Substitutions in a minibinder against a HyaD/HybD family endopeptidase

The target is a HyaD/HybD family hydrogenase maturation endopeptidase from Desulfobacterales. Its site combines helices and loops, with hydrophobic side chains lying beside acidic ones.

Target sequence: MANNIAGPDPDVSLSKELSHQPNRDVLILGIGNILLSDEGAGIKALEILRERYSVPDQVELIDGGTIGFELLYNIENRSHLIIVDAVKSGKPPGTVVRINDPHAFFQKKISPHQIGLCDVLALADISNALPKNMVLFGIEPKHVSTGLDISPEVKKGIYTVVDEIAVYLRNINLSL

The starting minibinder has 74 residues: MSERFQKYVKNLKELAEKNNIEFFLYRKGDDDLSFLLILVYAYNSIKSLIETGDGKLKFFYEQDGYRFEVKPKN

Structure prediction before any mutation:
């Protein structure tokens, strides 16, 4: 990985300059908290995708865990942003939803007390650097209590999302 | 960071001007996170005015030494 996503990889300053590499046009962003059971679904999806596929050079996978404004450097100017997150929508656990306009979806949840993905996307839009194509694959959680285990229903949903990502990438002429 | 913040302010002013919206930013503090949040709130307020098209709405917000005002022009 040429980018630093948090952690002790060499040269965090260099990662700012590398966030605009042209051959990394597609970003798959997993969001969640792995310490809260099914709230880790988005990040688990990245793990499963890496386990089951060879990820092409044009596709970057980022664990967006604790969202901060530094994530902006990773999101700006992508041709495609694919977001995976646990989404409560009142559906049965493990249900997968596809939201084709996550920017508009997140704008309805303005909170002055927390930094969310909507805030990062707003700054990208202010900079005229919002990704051209965005999609959210949401997975309905079952349990959000403290714990590391993903419920079986949600795990099935994660495999569905991984397959949907493979279809998405094929439709833009990329193969896993 | 000061250069990137100046670009955000410039782009917000251009967005507001293009849509017949007055945008004012007052009192500059020294906390970068607070400034970014104020810019996001201003952006969302400008977007709300654009979406509603209501010539009578205006928004004010102040936090941590920063304040913005947005309102339609006439």
């Amino acid at each position: 990985m040429a980018n630093n996503i948090a952690g002790p990889d060499p040269d965090v300053s260099l990662s700012k300059e590398l966030s605009h590499q042209p051959n990394r046009d597609v970003l798959i962003l997993g969001i969640g908290n792995i310490l809260l059971s099914d709230e880790g679904a988005g990040i688990k999806a990245l793990e499963i995708l890496r386990e089951r596929y060879s990820v092409p050079d044009q596709v970057e996978l980022i664990d967006g865990g604790t969202i901060g404004f530094e994530l902006l450097y990773n999101i700006e100017n992508r041709s495609h942003l694919i977001i995976v997150d646990a989404v409560k929508s009142g559906k049965p656990p493990g249900t997968v939803v596809r939201i084709n306009d996550p920017h508009a979806f997140f704008q309805k949840k303005i909170s002055p007390h927390q930094i969310g993905l909507c805030d990062v996307l707003a700054l990208a839009d202010i900079s005229n650097a919002l990704p051209k194509n965005m999609v959210l694959f949401g997975i309905e959680p079952k349990h959000v209590s403290t714990g590391l285990d993903i419920s079986p229903e949600v795990k099935k949903g994660i495999y569905t999302v991984v397959d949907e990502i493979a279809v998405y990438l094929r439709n833009i002429n990329l193969s896993l | 960071m000061s250069e990137r913040f100046q670009k955000y302010v410039k782009n917000l002013k251009e967005l507001a001007e293009k849509n017949n919206i007055e945008f004012f930013l007052y009192r500059k503090g020294d906390d970068d996170l607070s400034f970014l949040l104020i810019l996001v709130y201003a952006y969302n307020s400008i977007k709300s005015l654009i979406e509603t098209g209501d010539g009578k709405l205006k928004f004010f917000y102040e936090q941590d030494g920063y304040r913005f005002e947005v309102k339609p022009k006439n």

All structures and binding effects described here are computed predictions, not measurements.

At the start, the binder's first helix lays Tyr8, Asn11 and Leu12 against target Ile126, while its Arg4 forms a salt bridge with target Glu76. Its second helix sets Leu33, Leu36 and Leu37 on target Phe69, and Val40 and Tyr43 along the target helix bearing Asp119 and Asp125. Substitutions are always in the binder, and each variant is compared with its parent, the best design so far.

The first variant is L12A/Y43M. Leu12 rests on target Ile126, while Tyr43 covers target Ala122, Asp125 and Ile126 and hydrogen-bonds to Asp125. Taken together, the substitutions are predicted to make binding far weaker, and both are dropped. No reliable pose emerges. Less hydrophobic cover for Ile126 and loss of the tyrosine hydroxyl are plausible causes, but they cannot be separated.

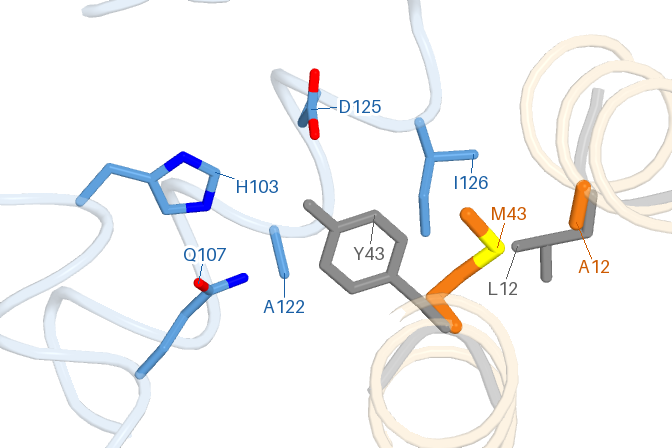
L12A/Y43M is laid onto the parent's pose near target Ala122, Asp125 and Ile126, with old side chains gray, new ones orange and target residues blue. Throughout, dashed lines are the polar contacts of just the one model drawn; some don't hold up in repeat predictions, and the text doesn't count them.

V40A trims a second-helix valine that touches target Asp119, Ala122 and Leu123. Predicted binding remains comparable, and the parent stays. In a shifted pose, Ala40 still meets Asp119 and Leu123 but no longer Ala122, suggesting that a small side chain is sufficient here.

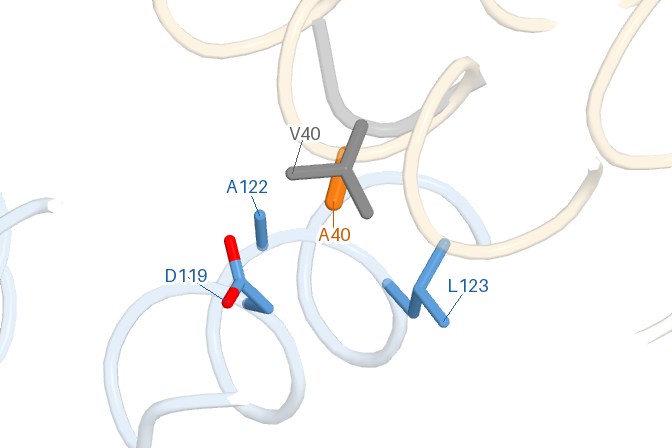
V40A is shown with target Asp119, Ala122 and Leu123.

Y61L replaces a tyrosine on the binder's second strand that has no persistent contact with the target. The computed effect on binding is about neutral, so the parent is unchanged. The pose moves, but Leu61 finds no lasting partner either, which probably explains the indifference.

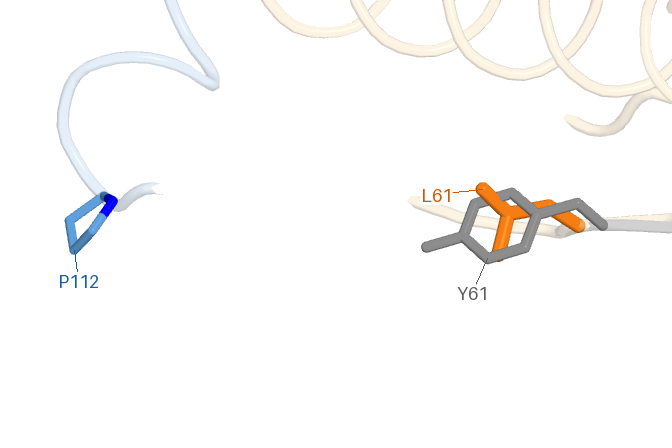
Y61L is shown with target Pro112.

K47R changes a second-helix lysine that only grazes target Gln107 and Asp125. Per the model, it probably leaves affinity about the same, and it is not kept. With a shift in pose, Arg47 hydrogen-bonds to Gln107 and forms a salt bridge with Asp125. These bonds bring no evident gain, perhaps because they only repay the cost of removing water from the polar groups.

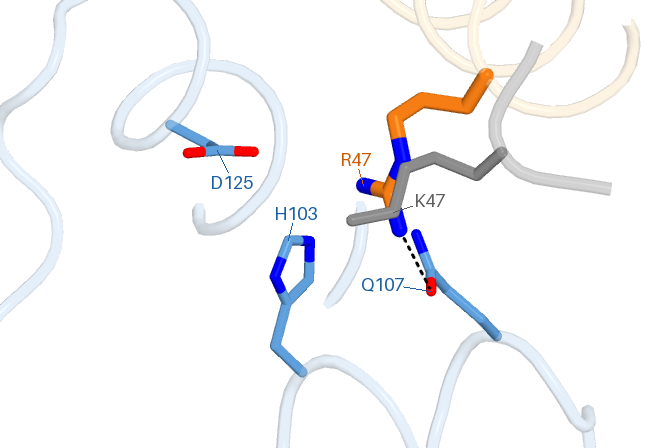
K47R is shown with target His103, Gln107 and Asp125.

D31N/Y43L/K56D alters two loop residues with no regular target contact, along with Tyr43, the partner of target Ala122, Asp125 and Ile126. As a whole, this variant is expected to bind far less tightly than the parent and is discarded. It cannot be placed on the target with confidence. Tyr43 is again suspect, since leucine lacks its ring and hydroxyl, although the altered loop charges may also matter.

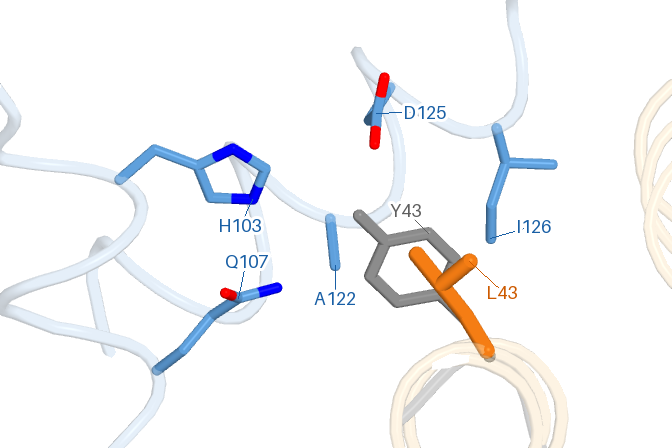
Y43L is laid onto the parent's pose near target Ala122, Asp125 and Ile126.

V40A/Y41R repeats the trim beside target Asp119, Ala122 and Leu123, and replaces neighboring Tyr41, which just brushes target Pro112. Predicted binding improves, and this variant becomes the parent. Arg41 lies against target Ile110 and Asp119, forms a salt bridge with Asp119, and hydrogen-bonds to the backbone of target Ser111 and Gln114. As the pose shifts, binder Leu37 reaches Asp119 and binder Tyr61 bonds to the Pro112 backbone, while binder Asn11 and Leu33 lose their packing on target Ile126 and Phe69, respectively. Since V40A alone is neutral, the arginine probably supplies the gain, its guanidinium group linking an acidic side chain to the loop backbone. Whether it needs the smaller neighbor is untested.

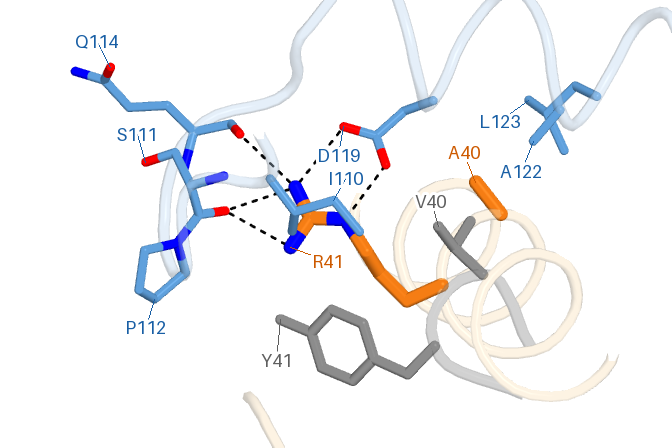
V40A/Y41R is shown with target Ile110, Ser111, Gln114, Asp119 and Leu123.

S2D/L33I/R41Q changes Ser2, in a loop lightly touching target Asp11; Leu33, now at the fringe of target Phe69; and Arg41, bonded to target Ser111, Gln114 and Asp119. The prediction is unfavorable, and the parent stands. Asp2 has no stable contact, and Ile33 settles on Phe69. Gln41 hydrogen-bonds to Asp119 but lacks the salt bridge and backbone bonds, a likely cause of the decline, though not an isolated one.

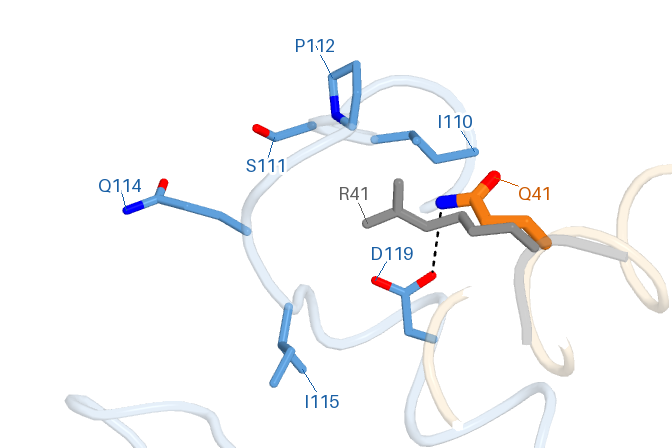
R41Q is shown with target Ser111, Gln114 and Asp119.

L33A/L37R/Y43I falls entirely in the second helix. Leu33 skims target Phe69, Leu37 contacts Phe69 and Asp119, and Tyr43 bonds to target Asp125. Per the model, affinity probably drops sharply, and none of these is kept. In the shifted pose, Ala33 stays marginal, Arg37 retains Phe69, and Ile43 meets target Ala122, Leu123 and Ile126 without bonding to Asp125. Binder Asn11 and Leu15 take over from Leu12 on Ile126, and binder Lys47 pairs with Asp125, but Arg41 loses its bonds to the target backbone. The combination may pull the helix out of its preferred alignment.

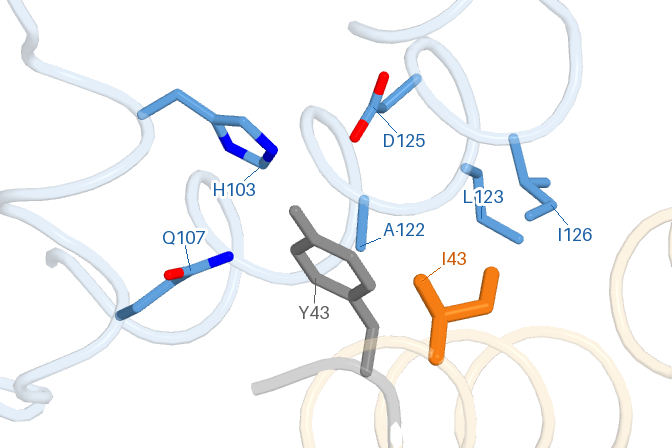
Y43I is shown with target Ala122, Leu123, Asp125 and Ile126.

A40F puts an aromatic ring where alanine sits against target Asp119 and Leu123. Taken alone, it is predicted to make the binder hold far less tightly, so Ala40 stays. No dependable pose is found. With valine and alanine both tolerated, the likely explanation is that phenylalanine does not fit between the binder and target helices.

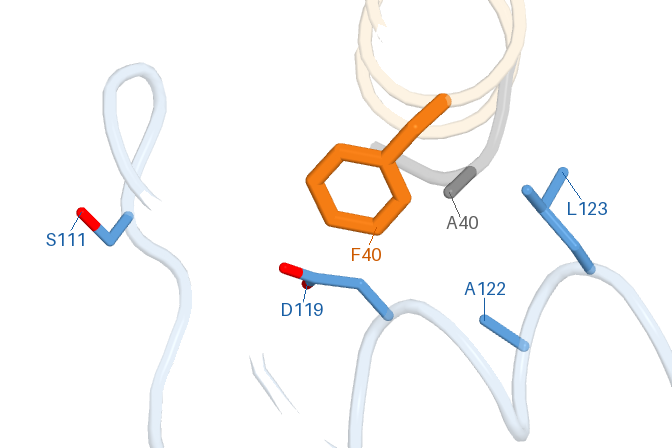
A40F is shown with target Ser111, Asp119, Ala122 and Leu123.

Y8W/A40W/N44Y enlarges three side chains. Tyr8 contacts target Leu123 and Ile126, Ala40 meets target Asp119 and Leu123, and second-helix Asn44 lies loosely near target Gln107 and Ala122. Computed binding deteriorates greatly, and the parent is retained. The complex has no trustworthy pose. Crowding at position 40 would agree with A40F, so little can be concluded about the other two substitutions.

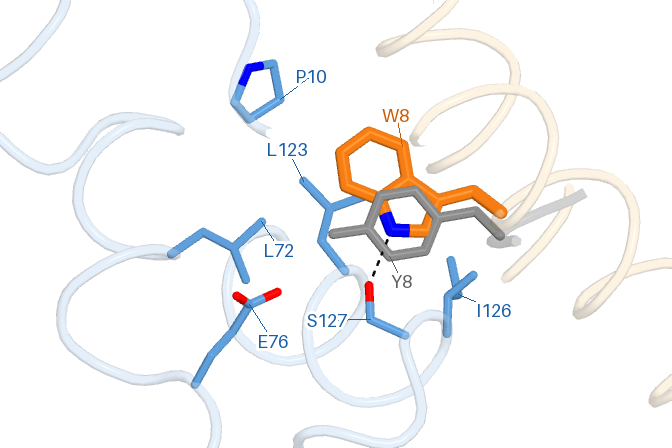
Y8W is shown with target Leu72, Glu76, Leu123 and Ile126.

N44L changes only that asparagine, which makes glancing contact with target Gln107, Ile110, Cys118, Asp119 and Ala122. The predicted effect is favorable, and N44L joins V40A/Y41R in the parent. Leu44 nestles against Gln107 and Ala122. A polar amide with no firm partner gives way to a hydrophobic side chain of similar size, which probably fills the space better and is cheaper to bury.

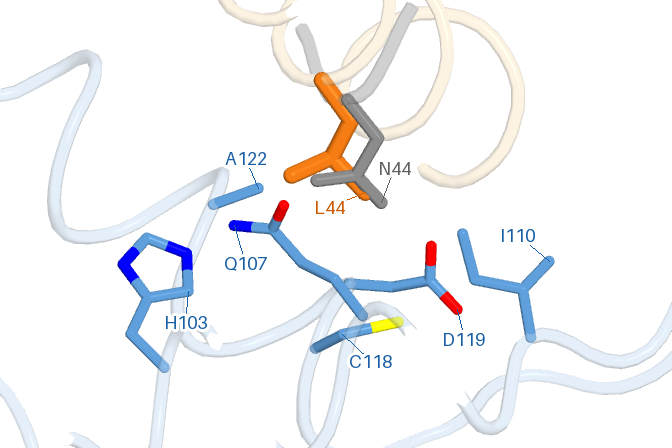
N44L is shown with target Gln107, Ile110, Cys118 and Ala122.

L33D/F60E/Y61L replaces Leu33, at the edge of target Phe69, and two second-strand residues: Phe60, without lasting target contact, and Tyr61, now bonded to the backbone of target Pro112. Per the model, the set probably boosts affinity, and all three are carried forward. Asp33 lies against target Phe69 and Ile115, while Glu60 and Leu61 have no consistent partners. The contacts do not readily explain the gain, since aspartate is an odd match for hydrophobic residues and a hydrogen bond is lost. Y61L alone is neutral in the starting design, but no substitution here can be credited individually.

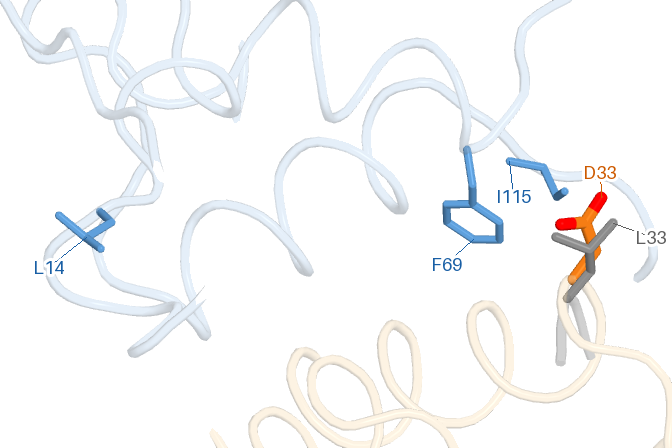
L33D is shown with target Leu14, Phe69 and Ile115.

R41Y restores the original tyrosine in place of the arginine joining target Asp119 to the Ser111 and Gln114 backbone. On its own, it is expected to give far weaker binding than the parent, and it is rejected. Tyr41 only brushes target Ser111, Pro112 and Asp119. This single substitution supports the inference that arginine's polar network drives the gain from V40A/Y41R.

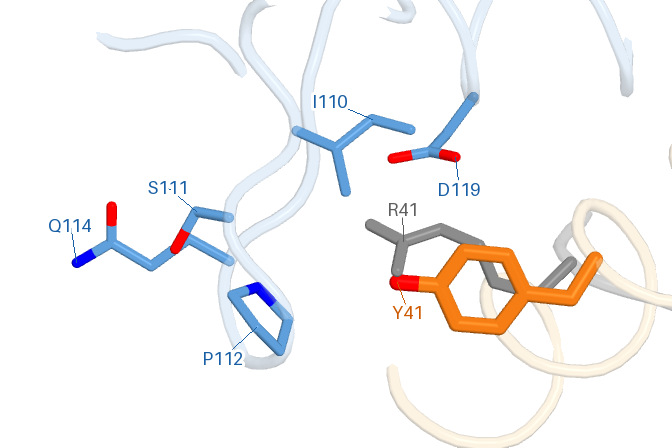
R41Y is shown with target Ser111, Pro112, Gln114 and Asp119.

R41H offers the same partners, target Ser111, Gln114 and Asp119, an imidazole ring. Modelled binding deteriorates markedly, and Arg41 stays. His41 contacts target Ile110 and Pro112 and hydrogen-bonds to Asp119, while binder Gln63 gains a bond to the Pro112 backbone. Shorter and mostly uncharged, histidine apparently cannot stand in for a salt bridge combined with bonds to the loop.

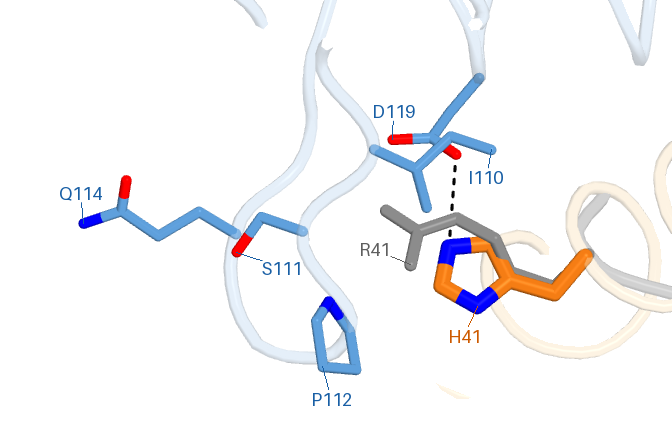
R41H is shown with target Ile110, Pro112 and Asp119.

N11V/L36M/R41W changes Asn11, bonded to the backbone of target Ile126; Leu36, lying on target Phe69 and Leu123; and Arg41, between Asp119 and the target loop. The prediction is strongly unfavorable, leaving the parent in place. The pose moves, with Val11 against Ile126 and Met36 keeping leucine's partners. Trp41 donates a hydrogen bond to Asp119 but has no charge. Losing arginine could account for the result, though the other substitutions may contribute.

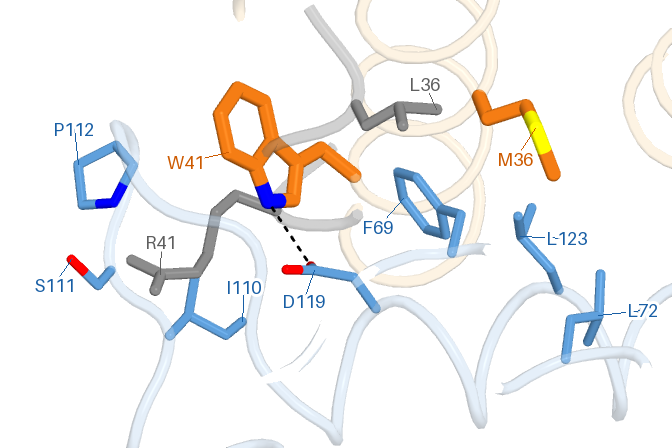
L36M/R41W is shown with target Phe69, Ser111, Asp119 and Leu123.

L12V/L36F/R41G alters the leucine on target Ile126, the leucine on target Phe69 and Leu123, and the arginine paired with target Asp119. Per the model, affinity probably falls a long way, and the variant is set aside. Val12 and Phe36 keep those partners in a shifted pose, whereas Gly41 holds no contact. Binder Tyr8 reaches target Ser127 and binder Lys47 pairs with target Asp125, evidently without compensating. Besides removing the arginine network, glycine may destabilize the helix.

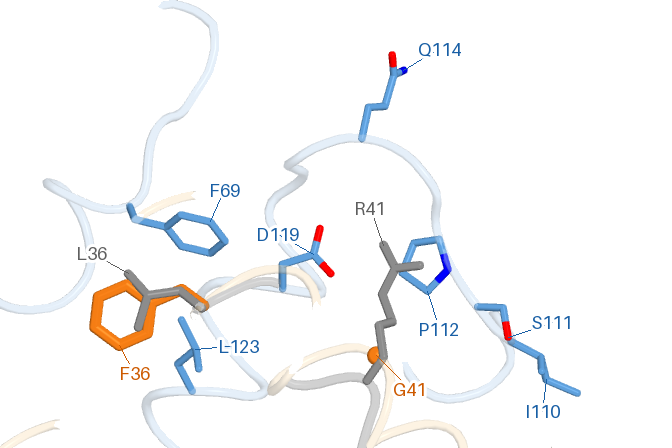
L36F/R41G is shown with target Phe69, Gln114, Asp119 and Leu123.

Q63D/V70A changes second-strand Gln63, which grazes target Pro112 and His113, and third-strand Val70, which has no sustained target contact. Together they are predicted to weaken binding, and neither is kept. Asp63 faintly touches His113, Ala70 stays unengaged, and binder Leu12 loses its packing on target Ile126. The local contacts explain little, so an indirect effect through the binder's fold is possible.

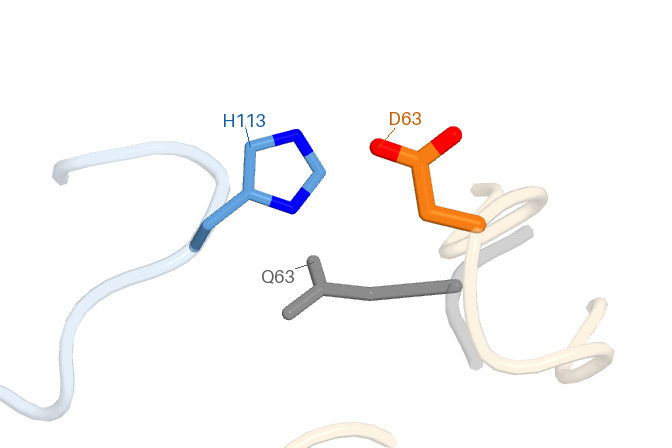
Q63D is shown near target His113, with the parent laid onto the variant's pose.

L12G/R41M removes the side chain resting on target Ile126 and replaces the arginine bonded to target Ser111, Gln114 and Asp119. Predicted binding deteriorates severely, and the parent remains. Gly12 scarcely reaches Ile126, while binder Lys47 gains a salt bridge with target Asp125. Met41 lies on target Ile110 and Pro112 without polar bonds. A long, flexible side chain thus seems insufficient at position 41, although glycine in the first helix may share the blame.

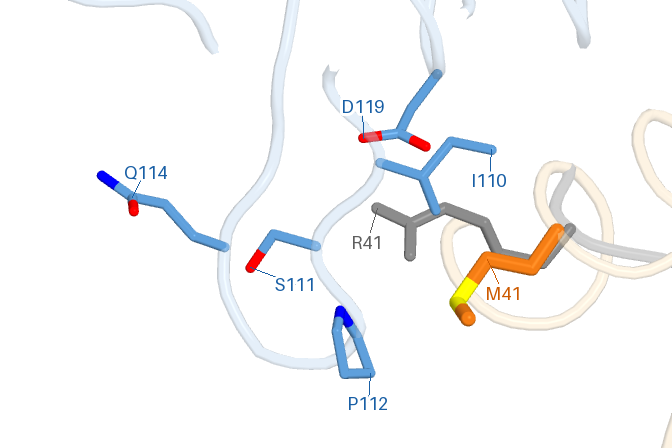
R41M is shown with target Ile110, Pro112 and Asp119.

The best design overall is L33D/V40A/Y41R/N44L/F60E/Y61L, which has a confidently modelled interface and is predicted to bind far better than the start.

Final sequence: MSERFQKYVKNLKELAEKNNIEFFLYRKGDDDDSFLLILARAYLSIKSLIETGDGKLKFELEQDGYRFEVKPKN

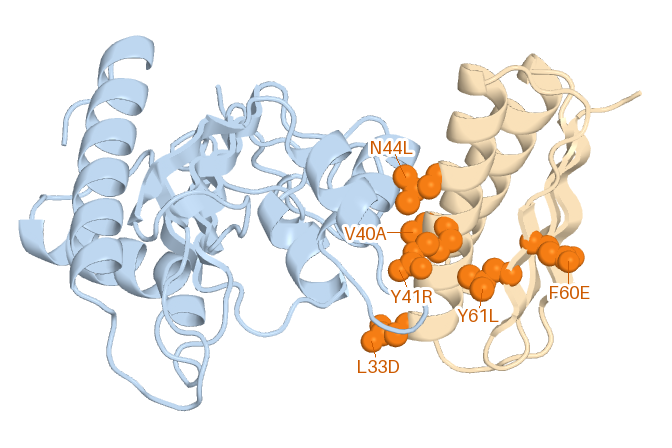
The whole final complex is shown with the target pale blue, the binder pale orange and side chains that differ from the start as orange spheres.

The predictions favor a binder whose second helix carries most of the interface. The clearest preference is for arginine at position 41, where it can pair with target Asp119 while bonding to the backbone of Ser111 and Gln114. Beside it, they favor a small residue at 40, alanine in the final design, and leucine at 44 against target Gln107 and Ala122. Tyrosine appears preferred at 43, combining packing with a bond to target Asp125, though it is only ever replaced alongside other residues.

Around this core, the favored design keeps Tyr8 and Leu12 on target Ile126, Asn11 bonded to that residue's backbone, and Leu36 and Leu37 on target Phe69, none of them tested singly. Binder Asp33, Glu60 and Leu61 are supported only as a set. The predictions argue against large aromatics at 40, against any tested replacement of Arg41, even one that still hydrogen-bonds to Asp119, and more tentatively against aliphatic residues at 43.